Antibody variants against the NrdR ATP-cone domain

This site on the ATP-cone domain of NrdR, a transcriptional repressor from Deinococcus radiodurans, posed a mixed chemical problem. Its largely helical surface placed nonpolar side chains, which favor burial, beside acidic ones, which are costly to bury without polar partners. The binder was an antibody Fv, numbered here sequentially along each chain. All structures and binding outcomes were computed predictions, and none was measured.

Target sequence: LMVVKRSGVREAFNPDKLLRGLALASEKRPVEEAALRTFAYSFEDEVQGGEIPTEEIGRRAMTFLRPLDDVAYIRFASVYRDFDSLER

Starting design: VH: EVQLVQSGAEVKKPGASVKVSCKASGYLFAVHPMHWVRQAPGQGLEWIGGINFLFGTIKYRQKFQGRVTMTADTSTSTVYMELSSLRSEDTAVYYCARVGIDEEYMTPIYGFDVWGQGTLVTVSS VL: DVQVTQSPSSLSASVGDRVTITCRSSQSALSSSGKNVLSWYLHKPGKAPQLLIYEASNRESGVPDRFSGSGSGTDFTLTISSLQPEDFATYYCMQSLGGPNTFGQGTKVEIK

Predicted structure:
């Protein structure tokens, strides 16, 4: 699974990177680590096709966090923008 | 203890609908996807569809698309399957089944490790 | 649509026999993460199915070690090394790559 950055650059999907972003957003929040790990490590198998835009990864992660914890959701939106802009 | 407990047997006429419930207990409900499988008399196992709660996705076998609706109530850890426009060939035992998770790594095993007891739905004129 | 074909459809064997059941999928079960997303189930009348093997070769907890799975891609095998009286059942493989799931038609194992 290849991630397509906004710049057009492609890189391999890294579930550990996604998990670290989720964990950072969920720090000291009542969110089960089992859910974070399962989401991150199931992600590649849930994506149809060989490519996914960075924006779509963030959107799916926010959709995942929203029903779990509002604070983690808001924090992830902030972290997601930082992740997305690191390559620029 | 991990359990899936289904609603009781149903007898229906052709054209009606049936809604079967599956109540989960003993595990982190949202972590494990839930699926429905049926077996008609003299036939093999047939997958109907499933819900992945973490991704908010629902998938149905194509032949049931338009006749089946799967919903969940996370507050009661219950999944529902409704099959409409029933026909005699829908007579079957209906099972709910969860997808297993490797307890060491918390990753999907891609197999149905726990099953409900089954619900007989009989459709007869 | 994925088609999954088991062979044989039925067999009759004695206690102690080695039994081999094959499963062929019309599309590869090998995921992009390198997992063969193929599982095996035992089903007896009046009971819920029981998971035996997941990801082609991993034995589920509590399943006797006489059950083993092998194969990759499109061709898979379930082996019962020494058939026991309690192994009378119908066996199913299931391919679940991509989320949709397809069972094989089943293999009925009868014990003489």
């Amino acid at each position: 699974l290849m991630v397509v950055k906004r710049s057009g650059v492609r890189e391999a999907f890294n579930p550990d990177k996604l998990l670290r972003g989720l964990a950072l957003a969920s720090e000291k929040r009542p969110v089960e680590e089992a859910a974070l790990r399962t989401f991150a490590y199931s992600f590649e198998d849930e994506v149809q096709g060989g490519e996914i835009p960075t924006e779509e990864i963030g959107r799916r992660a926010m959709t995942f966090l929203r029903p779990l914890d509002d604070v983690a959701y808001i924090r992830f939106a902030s972290v997601y923008r930082d992740f997305d802009s690191l390559e620029r | 203890e991990v359990q899936l407990v289904q609603s009781g047997a149903e007898v229906k006429k052709p054209g009606a609908s049936v809604k079967v419930s599956c109540k989960a207990s003993g595990y982190l409900f949202a972590v494990h996807p839930m699926h429905w499988v049926r077996q008609a008399p003299g036939q093999g196992l047939e997958w109907i569809g499933g819900i992945n709660f973490l991704f908010g996705t629902i998938k149905y076998r194509q032949k049931f698309q338009g006749r089946v609706t799967m919903t969940a109530d996370t507050s009661t850890s219950t999944v529902y399957m409704e099959l409409s426009s029933l026909r005699s060939e829908d007579t079957a035992v209906y099972y709910c089944a969860r997808v297993g998770i490797d307890e060491e790594y918390m990753t999907p095993i891609y197999g149905f490790d726990v099953w409900g007891q089954g619900t007989l739905v009989t459709v007869s004129s | 649509d994925v088609q999954v074909t088991q062979s044989p459809s039925s067999l009759s064997a004695s206690v102690g026999d080695r039994v081999t059941i094959t499963c062929r999928s019309s599309q590869s079960a090998l995921s992009s993460s390198g997992k063969n997303v193929l599982s095996w189930y035992l089903h007896k009348p009046g009971k819920a199915p029981q998971l035996l093997i997941y990801e082609a070769s991993n034995r589920e907890s509590g399943v006797p070690d006489r059950f083993s799975g092998s194969g990759s891609g499109t061709d898979f095998t379930l082996t019962i090394s020494s058939l026991q009286p309690e192994d009378f059942a119908t066996y199913y493989c299931m391919q679940s790559l991509g989320g949709p799931n397809t069972f094989g038609q089943g293999t009925k194992v009868e014990i003489k």

Each variant was compared with the parent sequence, meaning the best design up to that point.

The variant with heavy-chain Y105I and Y110L was predicted to associate far less readily than the parent sequence. Y105 had made a backbone hydrogen bond to target R37, and Y110 a hydrogen bond to target D45. Leucine has no hydroxyl to offer an acid, but the variant could not be placed reliably, and neither edit was isolated.

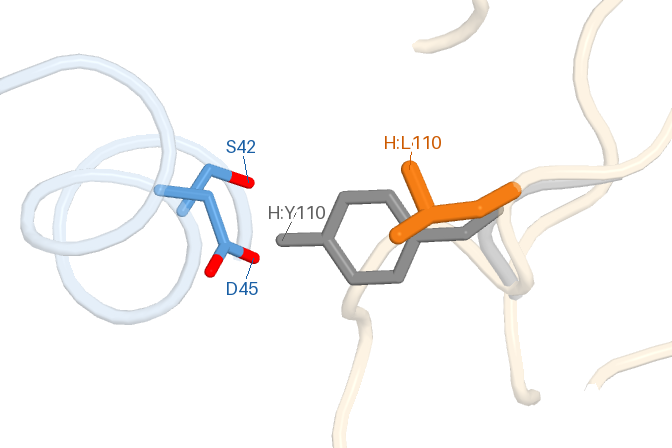
Heavy-chain Y110L near target S42 and D45, with the old side chain gray, the new one orange and target residues blue. Throughout, dashed lines are the polar contacts of just the one model drawn; the discussion ignores those that don't recur across predictions.

Together, heavy-chain L54I and light-chain G98H greatly decreased predicted affinity. L54 had rested against target T38, F39 and F64, while G98 had no consistent contact. No dependable pose emerged. Branching nearer the backbone may have spoiled the fit at heavy-chain 54, or the light-chain loop may have needed glycine's flexibility.

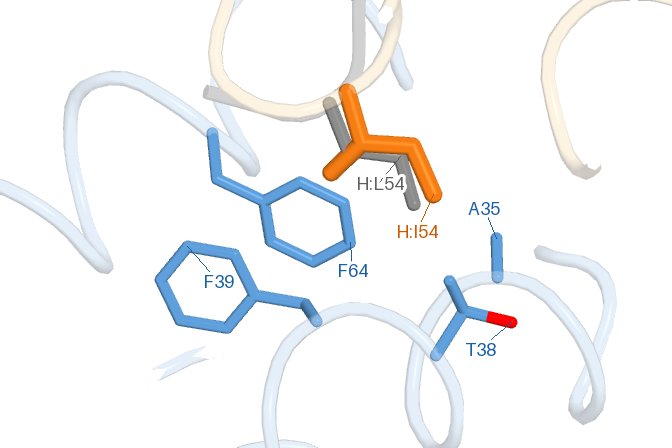
Heavy-chain L54I beside target A35, T38, F39 and F64.

When the binder took on heavy-chain F55V and light-chain S33E, the predicted result was a large loss of binding. F55 had lain across target F39, S42, F43 and E46, and S33 had grazed target D45. The new pose was uncertain, but valine offers much less surface, and glutamate could have repelled the aspartate.

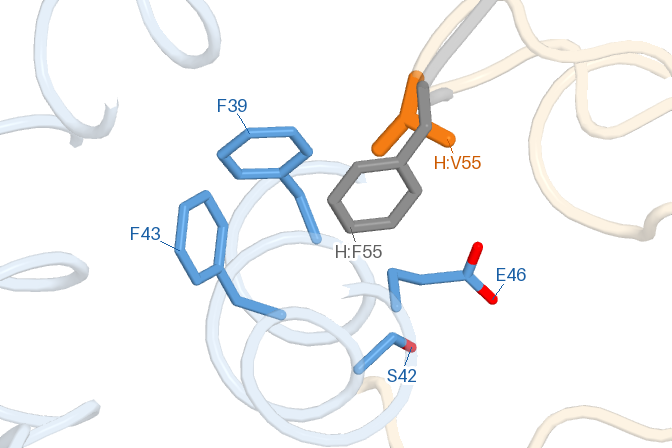
Heavy-chain F55V overlaid on the earlier pose, with target F39, S42, F43 and E46.

With heavy-chain L54V and light-chain S33K, computed affinity was far lower than that of the parent sequence. Lysine might have suited nearby target D45, whereas valine may have been too short to replace leucine against target F39 and F64. Without a trustworthy pose, neither idea could be checked.

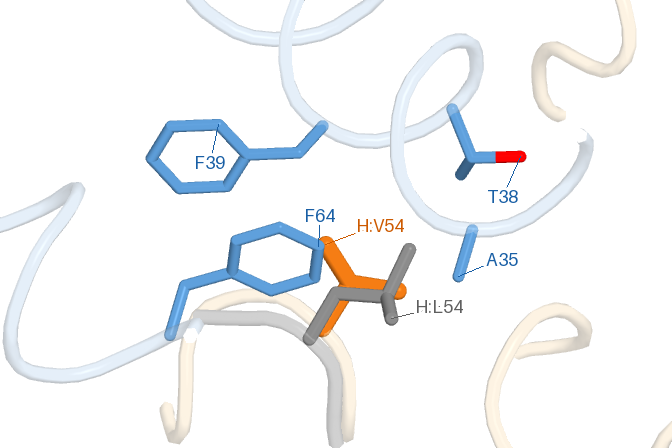
Heavy-chain L54V with target A35, T38, F39 and F64.

Heavy-chain L54H with light-chain S31R was predicted to be unfavorable for binding. S31 had only brushed target D45, and the new contacts were unresolved. Histidine is flatter and more polar than leucine, so it plausibly suited the target's phenylalanines less well.

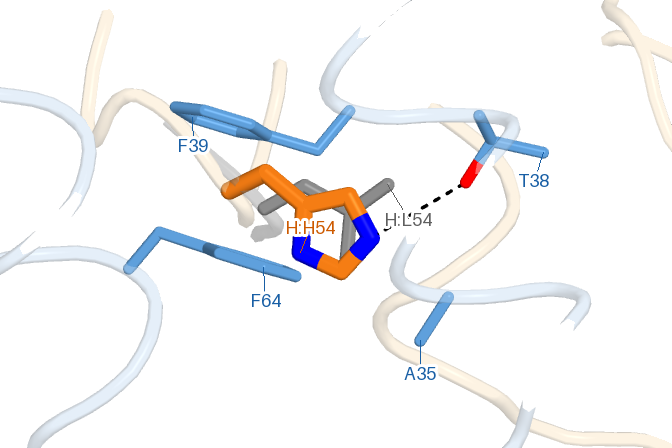
Heavy-chain L54H near target A35, T38, F39 and F64.

Against the parent sequence, heavy-chain Y110S with light-chain S32Y was modelled as far worse. Both original residues had made hydrogen bonds, Y110 to target D45 and S32 to target E44. No clear pose resulted, perhaps because one replacement was too short and the other too bulky.

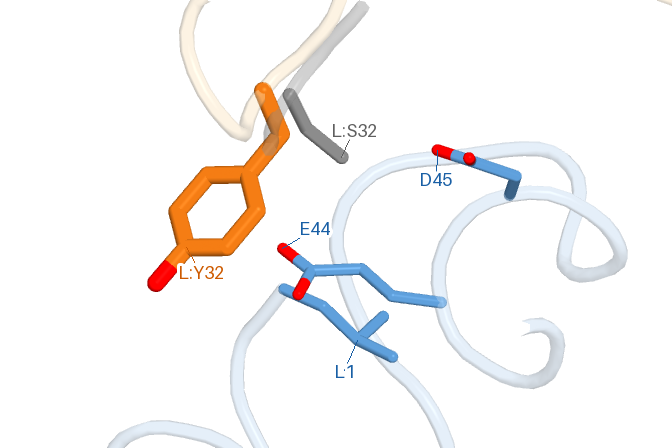
Light-chain S32Y overlaid on the earlier pose, with target residues L1, E44 and D45.

The heavy-chain Y105R variant was predicted to associate more readily, and it became the parent sequence. The backbone hydrogen bond to target R37 disappeared, and arginine only skimmed target R37 and Y41. Elsewhere, heavy-chain L54 gained packing with target A35, heavy-chain P108 met target S42, and light-chain S33 hydrogen-bonded to target D45. The benefit therefore seemed indirect, as though replacing tyrosine let the surrounding loops settle.

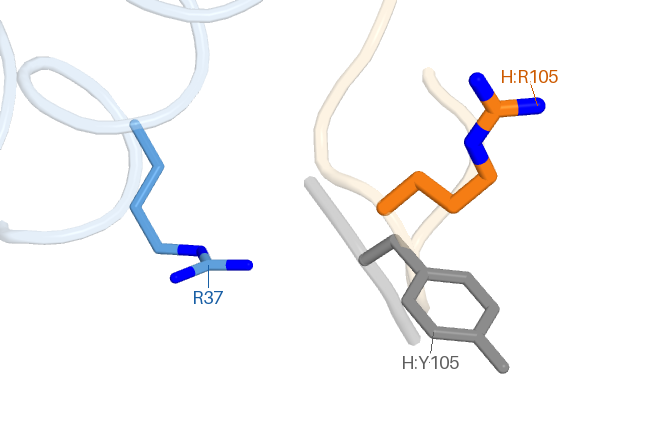
Heavy-chain Y105R beside target R37.

Heavy-chain L28I did not appreciably alter predicted affinity and was not kept. Both side chains lay against target E32, suggesting that this contact was insensitive to where the side chain branched.

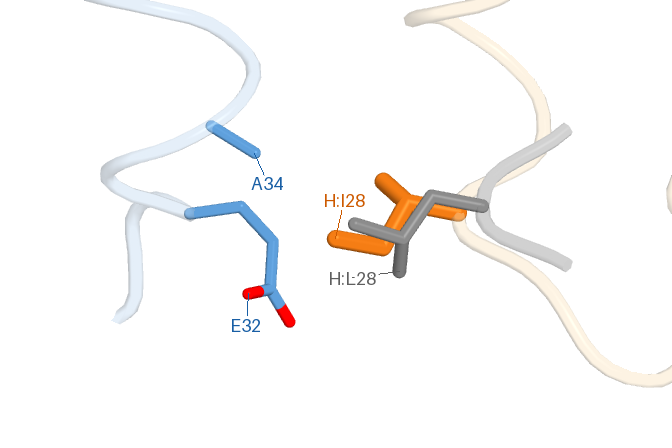
Heavy-chain L28I with target E32 and A34.

Introducing heavy-chain F55Y brought a predicted loss of binding. Tyrosine kept the packing with target F39, F43 and E46 and added hydrogen bonds to the backbone of F39 and F43, but no longer packed against target S42. Those bonds may not have repaid the cost of stripping water from the hydroxyl and making room for it.

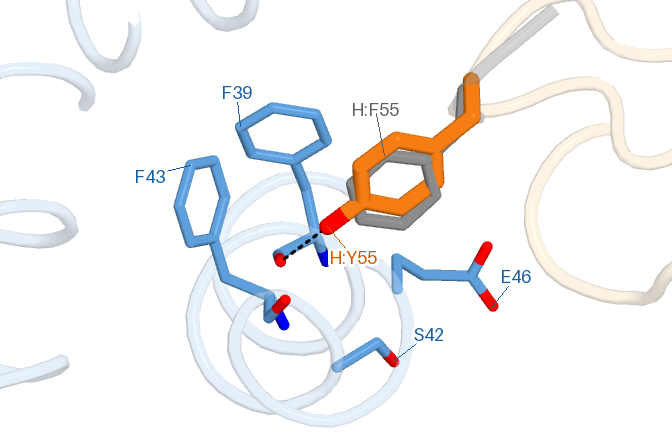
Heavy-chain F55Y among target F39, S42, F43 and E46.

For light-chain S32M with K35A, expected affinity was far lower than that of the parent sequence. S32 had made only light contact with target E44, as had K35 with target D45, and the variant had no reliable pose. Such slight contacts did not explain so large a drop, although losing polarity and positive charge near two acids may have contributed.

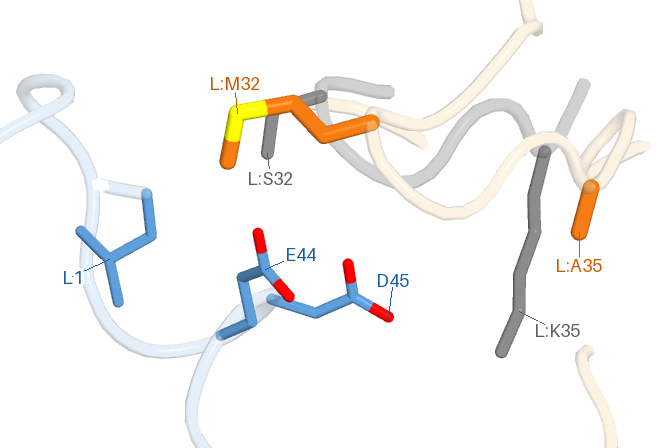
Light-chain S32M and K35A near target residues L1, E44 and D45.

Heavy-chain F55L with light-chain S32Y was strongly unfavorable for predicted binding. The complex could not be modelled with confidence. Leucine may have covered target F39, S42, F43 and E46 less fully than the ring had, and tyrosine may have crowded target E44.

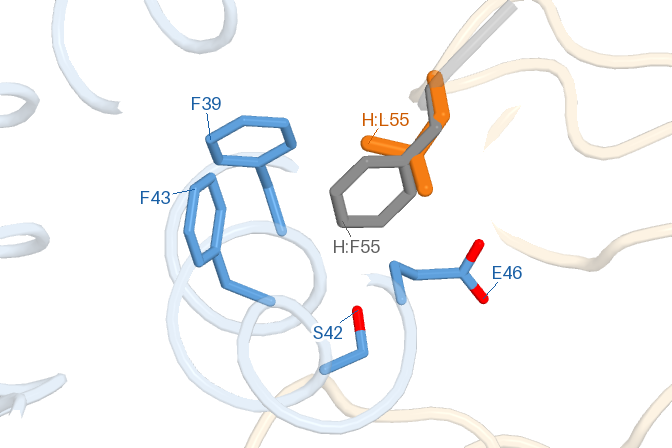
Heavy-chain F55L overlaid on the earlier pose, with target F39, S42, F43 and E46.

Heavy-chain M106T was computed to be about equivalent to the parent sequence and was not kept. Methionine had packed against target A34 and R37, with a backbone hydrogen bond to target T38. Threonine engaged only R37, through packing and a new hydrogen bond, while heavy-chain V31 lost contact with target A34. The new bond may have offset these losses.

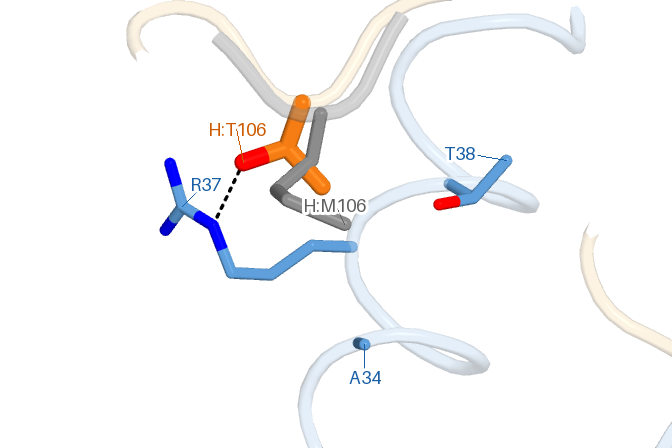
Heavy-chain M106T beside target A34, R37 and T38.

The heavy-chain I101H variant was expected to associate less readily than the parent sequence. Histidine pressed against target T38, which isoleucine had hardly reached. However, heavy-chain P108 traded target S42 for T38, and heavy-chain M106 lost its packing with target A34 and R37. One closer contact apparently came at the expense of the rest of the loop.

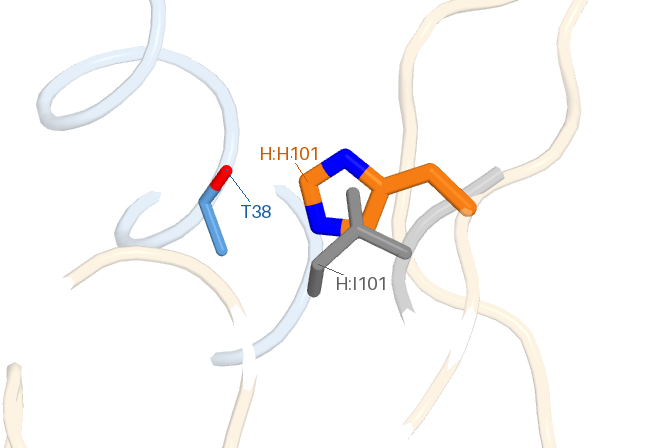
Heavy-chain I101H next to target T38.

Heavy-chain A30N and light-chain V37F together increased predicted affinity, and both were carried forward. Neither original residue had touched the target consistently. N30 now grazed target L68, and F37 packed against target D45. The ring's longer reach offered the likelier explanation, but the edits were not tested separately.

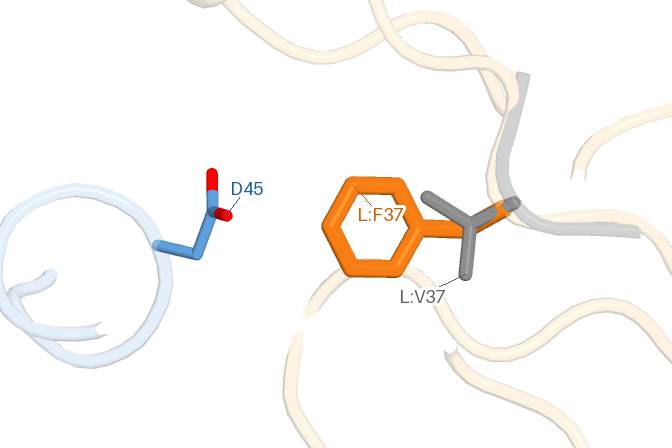
Light-chain V37F next to target D45.

Adding heavy-chain P108Y and light-chain S31R gave a large predicted improvement in binding, and both entered the parent sequence. Tyrosine retained proline's packing with target T38 and S42, extended to target E46 and made a backbone hydrogen bond to S42. Arginine hydrogen-bonded to the backbone of target D45, a residue serine had scarcely touched, and heavy-chain Y110 gained packing with target E46. Both longer side chains plausibly helped, as might the backbone NH freed by replacing proline.

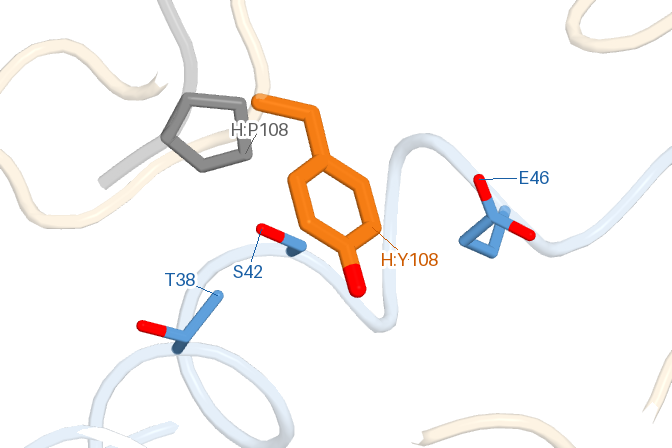
Heavy-chain P108Y with target T38, S42 and E46.

With heavy-chain Y108R and Y110F, modelled affinity was far lower than that of the parent sequence. Arginine formed salt bridges with target D45 and E46 but gave up tyrosine's contacts with target T38 and S42. Y110 had packed against both acids and hydrogen-bonded to E46, whereas F110 held no steady contact. Light-chain S33 also lost its bond to target D45. Charge pairing apparently could not replace this network of packing and hydrogen bonds.

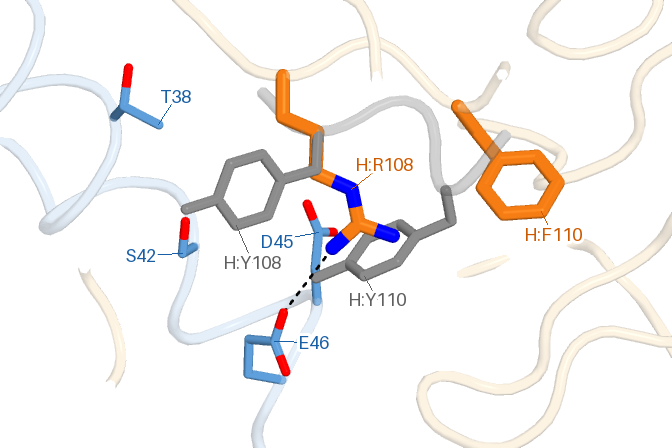
Heavy-chain Y108R and Y110F near target T38, S42, D45 and E46.

Heavy-chain R105Q was roughly neutral for predicted binding and was not kept. Either residue only brushed target Y41. Light-chain S32 gained a hydrogen bond to target E44, while light-chain K35 lost its salt bridge with target D45. Positive charge at heavy-chain 105 thus appeared unnecessary.

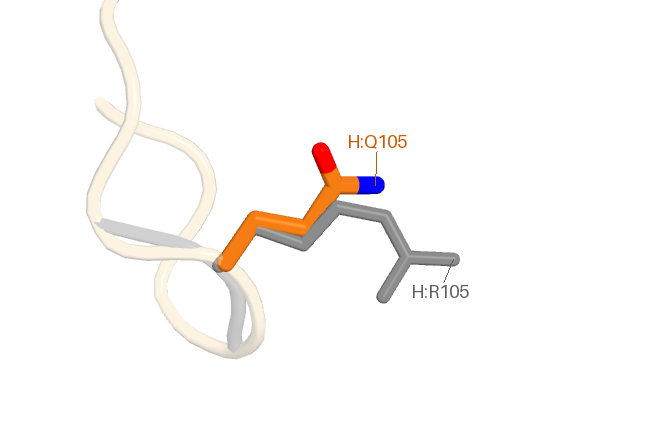
Heavy-chain R105Q, with no target residue close enough to draw.

The best design combined heavy-chain A30N, Y105R and P108Y with light-chain S31R and V37F. It had a confidently modelled interface and was predicted to bind far better than the starting design.

Final design: VH: EVQLVQSGAEVKKPGASVKVSCKASGYLFNVHPMHWVRQAPGQGLEWIGGINFLFGTIKYRQKFQGRVTMTADTSTSTVYMELSSLRSEDTAVYYCARVGIDEERMTYIYGFDVWGQGTLVTVSS VL: DVQVTQSPSSLSASVGDRVTITCRSSQSALRSSGKNFLSWYLHKPGKAPQLLIYEASNRESGVPDRFSGSGSGTDFTLTISSLQPEDFATYYCMQSLGGPNTFGQGTKVEIK

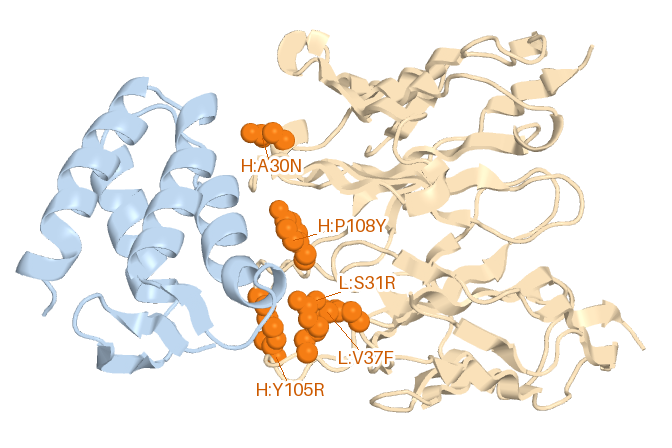
The final complex, with the target pale blue, the binder pale orange and side chains that differ from the start as orange spheres.

Over the nonpolar patch at target F39, F43 and F64, the predictions favored leucine at heavy-chain 54 and phenylalanine at heavy-chain 55. Along target S42, D45 and E46, they favored tyrosines at heavy-chain 108 and 110, combining broad packing with hydrogen bonding. Around target D45, they favored hydrogen-bond donors or positive charge at light-chain 31, 33 and 35, backed by a ring at light-chain 37. Most of these preferences rested on paired edits.

Heavy-chain 105 did better with a flexible polar residue than with tyrosine, and heavy-chain 28 and 106 each tolerated the one alternative tried. The predictions argued against beta-branched or polar residues at heavy-chain 54, a smaller or hydroxylated side chain at heavy-chain 55, histidine at heavy-chain 101, and giving up the tyrosines at heavy-chain 108 and 110, even in exchange for salt bridges.